# Reading a nanobody interface on a DUF1871 protein

The surface covered by this nanobody, on a DUF1871 family protein from Anaerococcus, was made mostly of loops. It mixed aromatic and other nonpolar side chains with a serine and several acidic residues.

Target sequence: MKIDNIIKEWDPYSLFPFAPKDEYNAEINQIKSFIKKEKDIDNLAKYLESIFDVDFIYDENKKNFLEIAKELV

Starting nanobody (VHH) sequence: QLQLVESGGGLVQAGGSLRLSCTASGFLGFMGWFRQGPGKEREFVASILWISGITYYADSVKGRFTISRDNAKNTLYLQMNSLKSEDTAVYYCATSAILPLPGGGTTTEDYWGKGTRVTVSS

Predicted starting complex, target first:
Amino acid sequence: MKIDNIIKEWDPYSLFPFAPKDEYNAEINQIKSFIKKEKDIDNLAKYLESIFDVDFIYDENKKNFLEIAKELV
Amino acid sequence: QLQLVESGGGLVQAGGSLRLSCTASGFLGFMGWFRQGPGKEREFVASILWISGITYYADSVKGRFTISRDNAKNTLYLQMNSLKSEDTAVYYCATSAILPLPGGGTTTEDYWGKGTRVTVSS
Repeated sequence: MKIDNIIKEWDPYSLFPFAPKDEYNAEINQIKSFIKKEKDIDNLAKYLESIFDVDFIYDENKKNFLEIAKELV
Repeated sequence: QLQLVESGGGLVQAGGSLRLSCTASGFLGFMGWFRQGPGKEREFVASILWISGITYYADSVKGRFTISRDNAKNTLYLQMNSLKSEDTAVYYCATSAILPLPGGGTTTEDYWGKGTRVTVSS
């Protein structure tokens, strides 16, 4: 469950501990499906930016899409 | 500078009700309640995303506890009904405050109250 752990630890919306652990399951499934087809880190970072709404990322340090993409592959 | 002021804990009979309050200052993201029972780890009880009013509940309290807010007073409430002995715990108010950064944008920071004791007797 490497992808699951990376996304939950990243917690871009700062949900935890205030929300259930499964709140990112939809995004995690989308990422798993994308990675099956695409391994390029820059393309994955752009994909992450497209599925997470930046307006709800209240911690500026968590807008690190390229760094997260590197961990996922 | 952010302060959390809790009230409403006490001794209550099983089957009874109790209402906790927590007043906060500042710009709030999430605000919620956690509890720690004897010999147990701290666990999530309920929360509310302050701006939208979206709520979350632990399974163990669904249907018995109701979280609510009063935006004008910046006050969080937890209405606890049908109380059981396993609800005995220290209850903590907590918030994820949204803080401005000097260069623009925001960050978040978690703040915790001192806790209030709830004892449910038989």

On the target, Tyr13 to Pro20, Tyr58 and Asp59 lay in loops, and Glu23 and Glu60 in helices. Numbering is sequential along each chain and follows no antibody scheme. All structures and outcomes here were computed predictions, untested by experiment. Each variant carried mutations in the binder and was compared with the current lead, the best design up to that point.

## 1. S47H

Introducing S47H lowered predicted binding. Neither the starting design nor this variant could be placed reliably on the target, so no contact explained why histidine fared worse than serine.

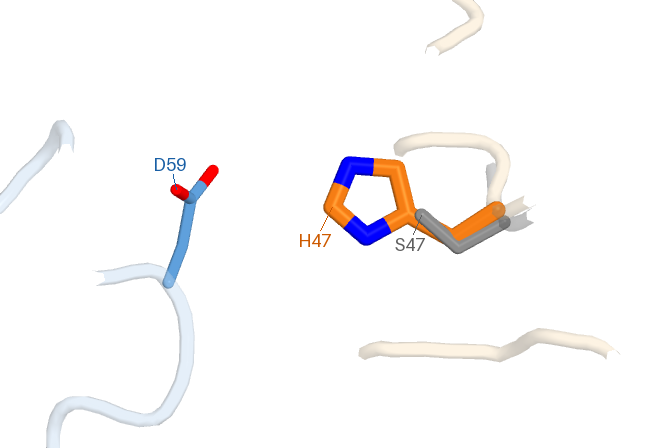
S47H near target Asp59, with the old binder laid onto the new pose, the old side chain gray, the new one orange and the target blue. Here and below, any dashes link polar atoms that lie close in one sampled model; only those that persist from model to model count as bonds in the text.

## 2. Y56G

Applied to the starting design, Y56G was predicted to be detrimental. It removed an aromatic side chain, but with both poses uncertain, the cost could not be traced to the interface.

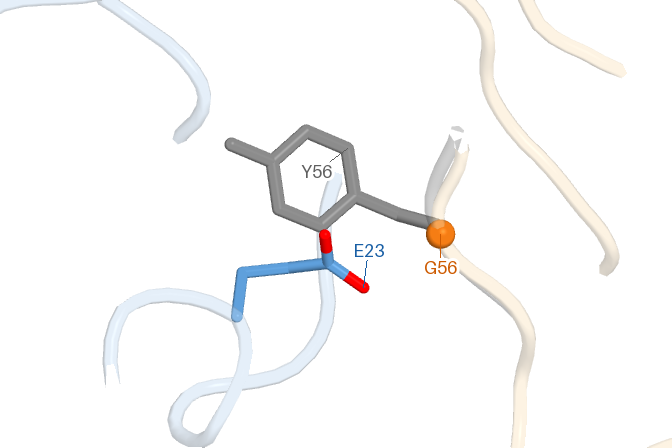
Y56G near target Glu23, with the old binder laid onto the new pose.

## 3. S47I

Predicted binding, given S47I, dropped. Branched, nonpolar isoleucine also left the pose unresolved, and the starting design remained the current lead.

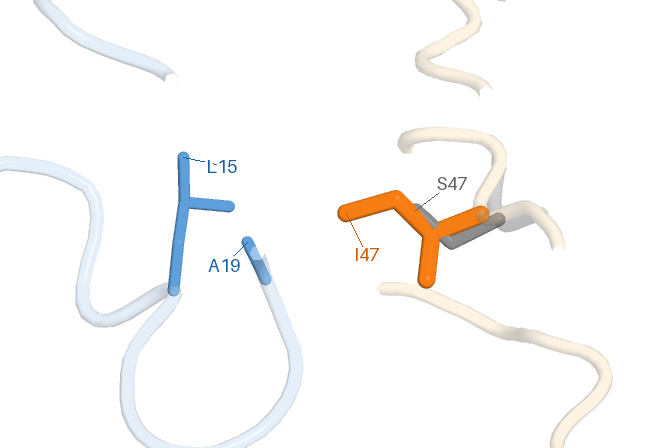
S47I near target Leu15 and Ala19, with the old binder laid onto the new pose.

## 4. G29L

With G29L included, the binder was predicted to outbind the current lead by a wide margin. It now adopted a well-defined pose, with Leu29 resting against target Tyr58. Leucine offers a nonpolar surface that glycine lacks, and meeting the aromatic ring plausibly anchored the binder. This variant became the current lead.

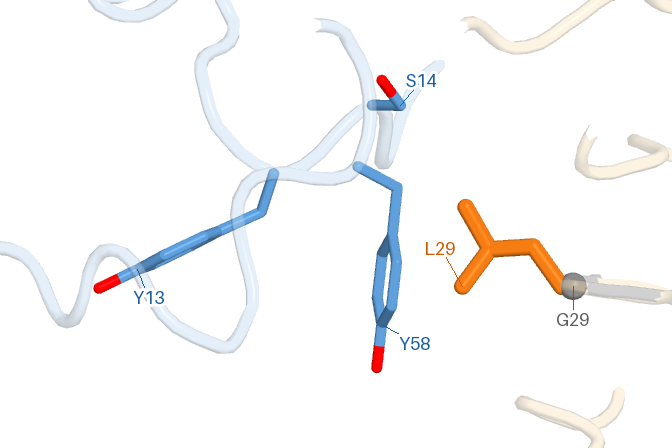
G29L with target Tyr13, Ser14 and Tyr58.

## 5. Y56G/A94G

Introducing Y56G/A94G sharply lowered predicted binding. Binder Tyr56 had lain against target Ala19, Pro20 and Glu23, and binder Ala94 against target Phe18. With both side chains gone, the pose became uncertain. Lost packing was a likely cause, though the two mutations could not be weighed separately.

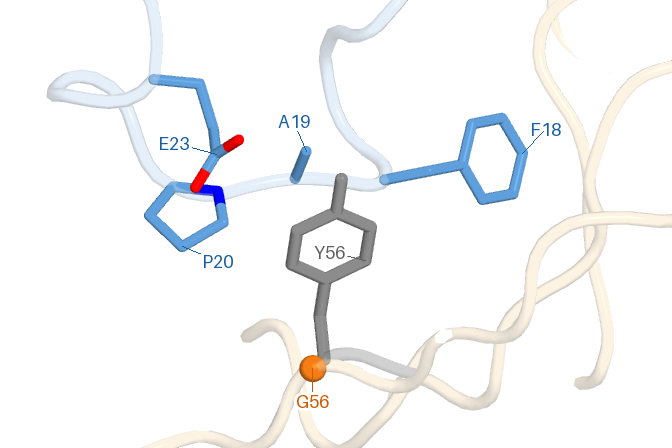
Y56G with target Phe18, Ala19, Pro20 and Glu23, the variant laid onto the earlier pose.

## 6. G104K/T106Y

Applied to the current lead, G104K/T106Y was predicted to harm binding. Gly104 had grazed target Glu60, whereas Lys104 found no consistent partner. Tyr106 kept a backbone-to-backbone hydrogen bond with target Glu60 but lost threonine's bond to the backbone of target Tyr58. Binder Thr107 and Thr108 also lost contacts with that tyrosine, suggesting a disturbance that spread along the binder's loop.

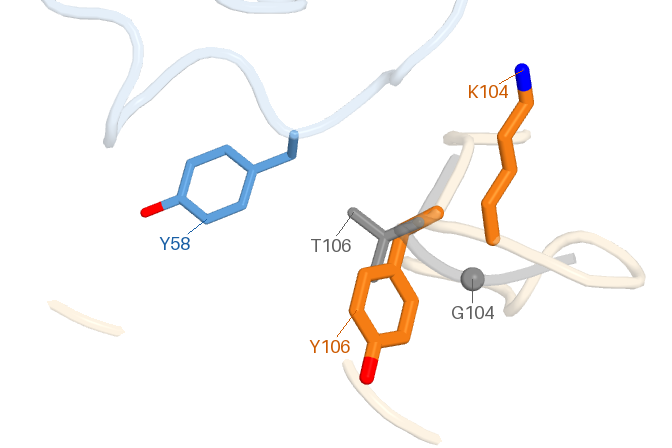
G104K/T106Y with target Tyr58.

## 7. F30Y

Modelled binding fell with F30Y. Like phenylalanine, Tyr30 sat against target Leu15 and Phe18, and it added a hydrogen bond to the backbone of target Tyr13. The contacts alone did not explain the decline; perhaps the new bond failed to repay the cost of stripping water from the hydroxyl.

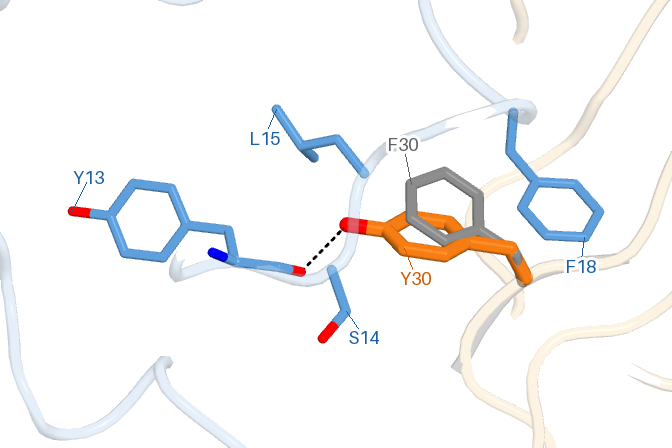
F30Y with target Tyr13, Ser14, Leu15 and Phe18.

## 8. T106N

Carrying T106N, the binder was expected to underperform the current lead. Asn106 preserved the main-chain pairing with target Glu60 but lost the hydrogen bond to the backbone of target Tyr58, just as Tyr106 had. That bond apparently depended on threonine's particular geometry, which another polar side chain did not reproduce.

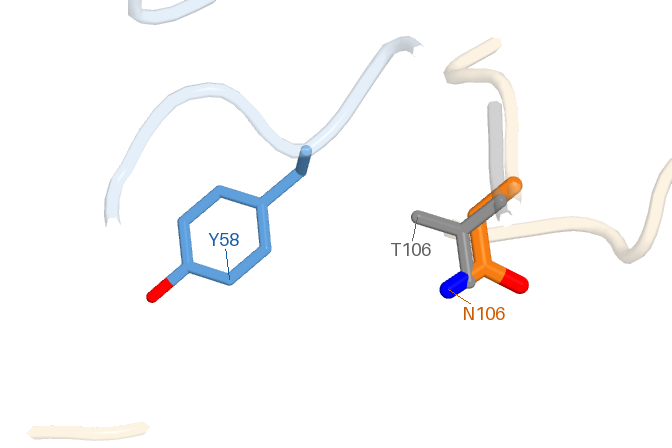
T106N with target Tyr58.

## 9. L101I

Introducing L101I left predicted binding about the same. Both isomers leaned on target Glu60, so this contact seemed indifferent to where the side chain branched. The current lead kept Leu101.

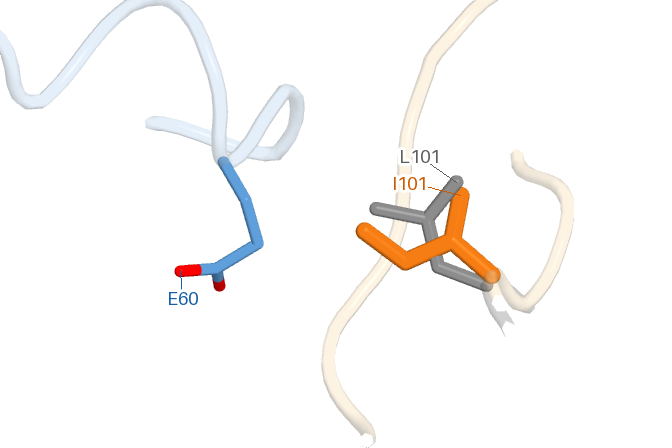
L101I with target Glu60.

## 10. Y56R

Y56R was predicted to be highly detrimental to binding. Tyrosine had covered target Ala19, Pro20 and Glu23, and with arginine no reliable pose emerged. A positive charge might seem a good match for glutamate, but it probably could not replace a ring lying against alanine and proline.

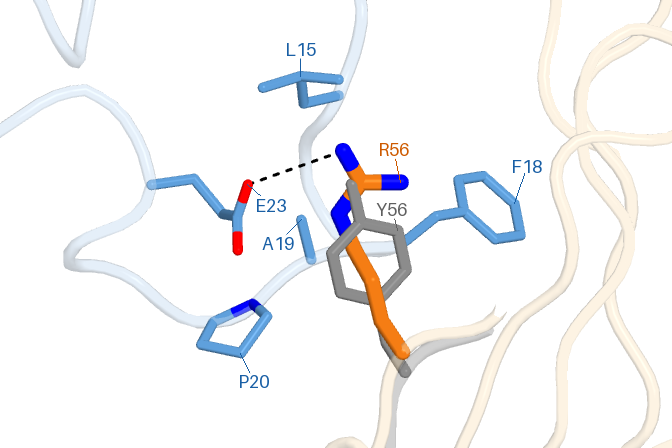
Y56R with target Leu15, Phe18, Ala19, Pro20 and Glu23.

## 11. T95M/G105K

Computed binding, given T95M/G105K, rose. Met95 only brushed target Phe18, as threonine had, while Lys105 turned glycine's marginal contact with target Glu60 into real packing. Lysine's reach and positive charge could suit that acidic spot, although neither mutation was tested alone. Both were carried into the current lead.

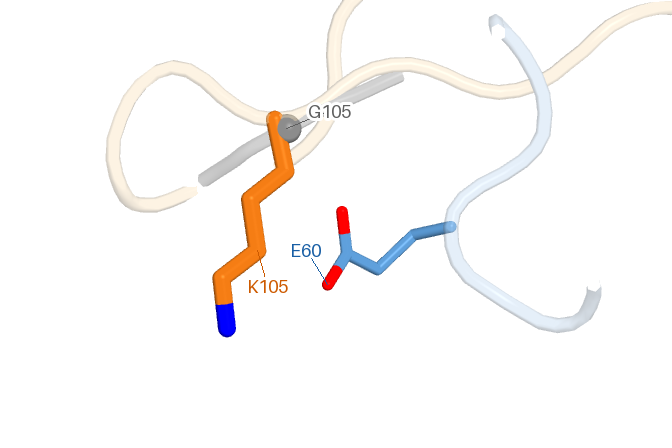
G105K with target Glu60.

## 12. S96Q/T107K

With S96Q/T107K included, the binder was predicted to fall far behind the current lead. Gln96 retained serine's contact with target Phe18 and reached target Ser14, hydrogen bonding to its backbone. Lys107 kept the main-chain bond with target Tyr58 but lost threonine's hydrogen bond to target Asp59. Elsewhere, binder Tyr56 lost the bond it made to target Glu23 in the current lead. These losses may have outweighed the gains, but neither mutation could be singled out.

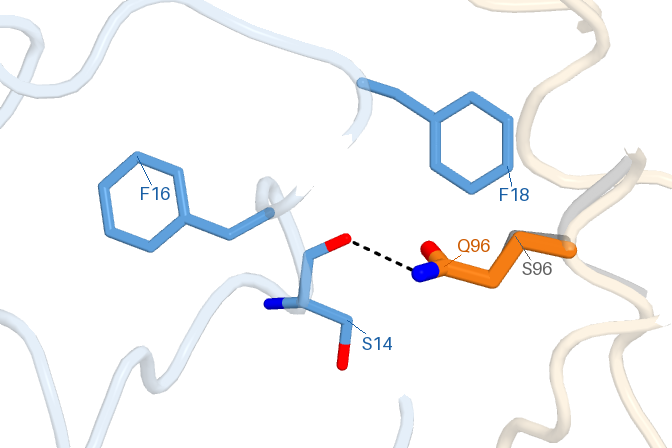
S96Q with target Ser14, Phe16 and Phe18.

## 13. Y56I

Introducing Y56I lowered predicted binding. Isoleucine still met target Ala19 and Pro20 but gave up both packing and hydrogen bonding with target Glu23. It seemed to do only the nonpolar part of tyrosine's job, which may explain why it cost less than arginine had.

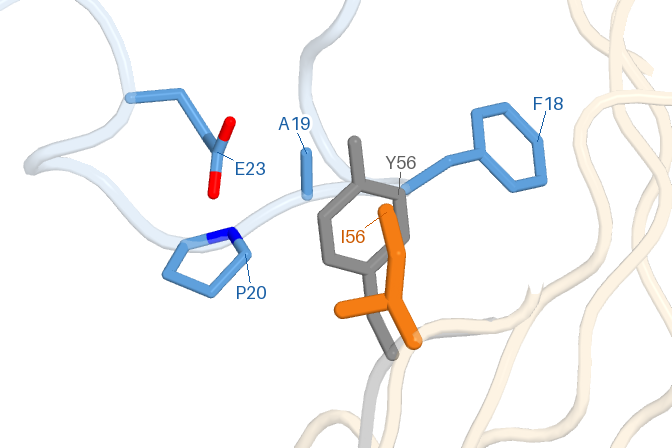
Y56I with target Phe18, Ala19, Pro20 and Glu23.

## 14. I98F/T108Y

Applied to the current lead, I98F/T108Y was predicted to damage binding severely. Ile98 and Thr108 had both pressed against target Tyr58, and Thr108 had also contacted and hydrogen bonded to target Ser14. The variant had no dependable pose. Two added rings may have crowded this patch, though either alone might have been responsible.

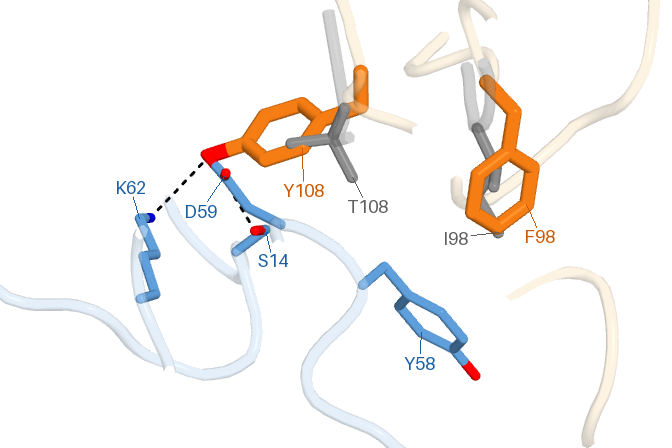
I98F/T108Y with target Ser14, Tyr58, Asp59 and Lys62.

## 15. S96L

Modelled binding dropped steeply with S96L. Serine had nestled against target Phe18, and with leucine the binder's placement became uncertain. Leucine often suits an aromatic neighbor, so its branched shape may simply have fitted this space poorly.

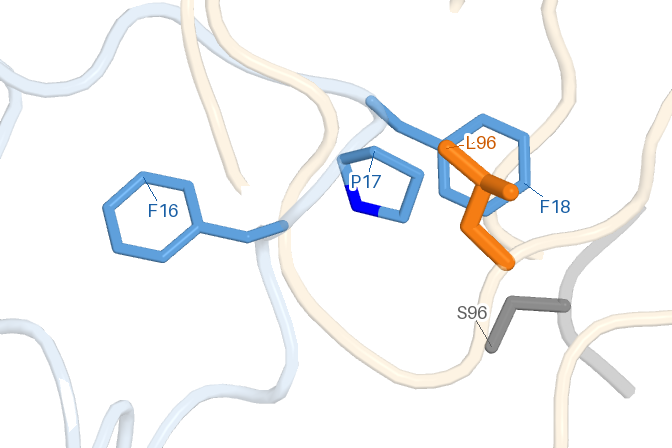
S96L with target Phe16, Pro17 and Phe18, the variant laid onto the earlier pose.

## 16. S47R/L101I

Carrying S47R/L101I, the binder was expected to trail the current lead by a long way. Ser47 had touched target Phe18 and hydrogen bonded to its backbone, while Leu101 had by now only skimmed target Glu60. The variant could not be placed reliably. Because L101I alone had been neutral in an earlier lead, suspicion fell on arginine, probably too large for serine's niche.

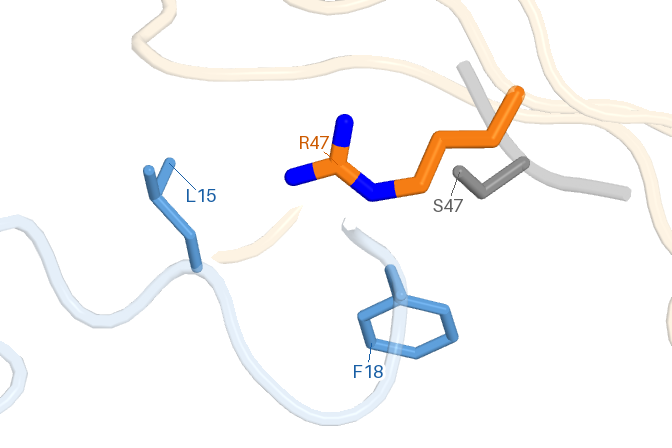
S47R with target Leu15 and Phe18.

## 17. S96K

Introducing S96K raised predicted binding. Lys96 kept the contact with target Phe18, extended to target Ser14 and hydrogen bonded to the backbone of target Phe16. A flexible, unbranched chain with a donor at its tip may have threaded a space that leucine could not. The mutation was kept.

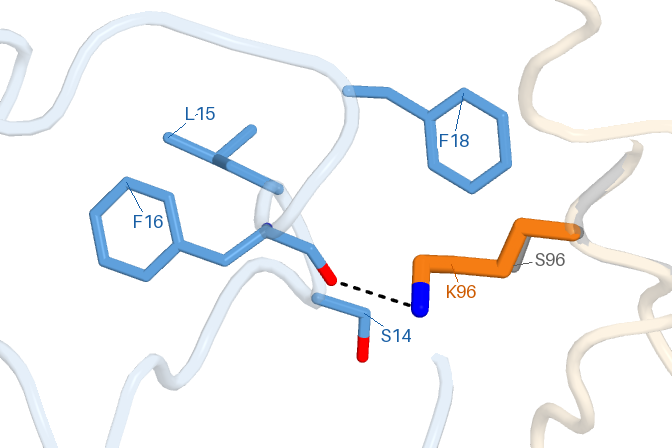
S96K with target Ser14, Leu15, Phe16 and Phe18.

## What this target wants from a binder

The best design overall carried G29L/T95M/S96K/G105K. It had a confidently modelled interface and was predicted to bind far better than the start.

Final sequence: QLQLVESGGGLVQAGGSLRLSCTASGFLLFMGWFRQGPGKEREFVASILWISGITYYADSVKGRFTISRDNAKNTLYLQMNSLKSEDTAVYYCAMKAILPLPGGKTTTEDYWGKGTRVTVSS

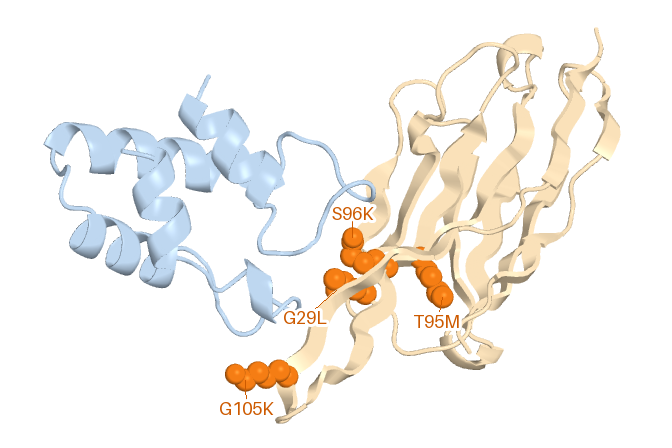
The whole final complex, with the target pale blue, the binder pale orange and the side chains that differ from the start as orange spheres.

The predictions favored a largely aromatic cradle for the target loop around Phe18. Binder Phe30, Phe34, Phe44 and Ala94 met that residue, while binder Phe34 and Trp112 covered target Pro17. The loop's backbone took hydrogen bonds from the binder's small Ser47 and long, flexible Lys96. At binder position 56, tyrosine did best, combining nonpolar contact at target Ala19 and Pro20 with a hydrogen bond to target Glu23.

Around target Tyr58, the predictions favored aliphatic side chains at binder positions 29 and 98. The binder's threonines at 106 to 108 supplied hydrogen bonds to target Ser14, Tyr58, Asp59 and Glu60, and binder Lys105, adopted together with Met95, lay against that glutamate.

The predictions argued against replacing binder Tyr56 or Thr106, enlarging Ser47, adding a hydroxyl to Phe30, putting leucine at 96, or placing rings at both 98 and 108. An added hydrogen bond did not guarantee improvement: the favored mutations added packing and appeared to leave the existing interface in place.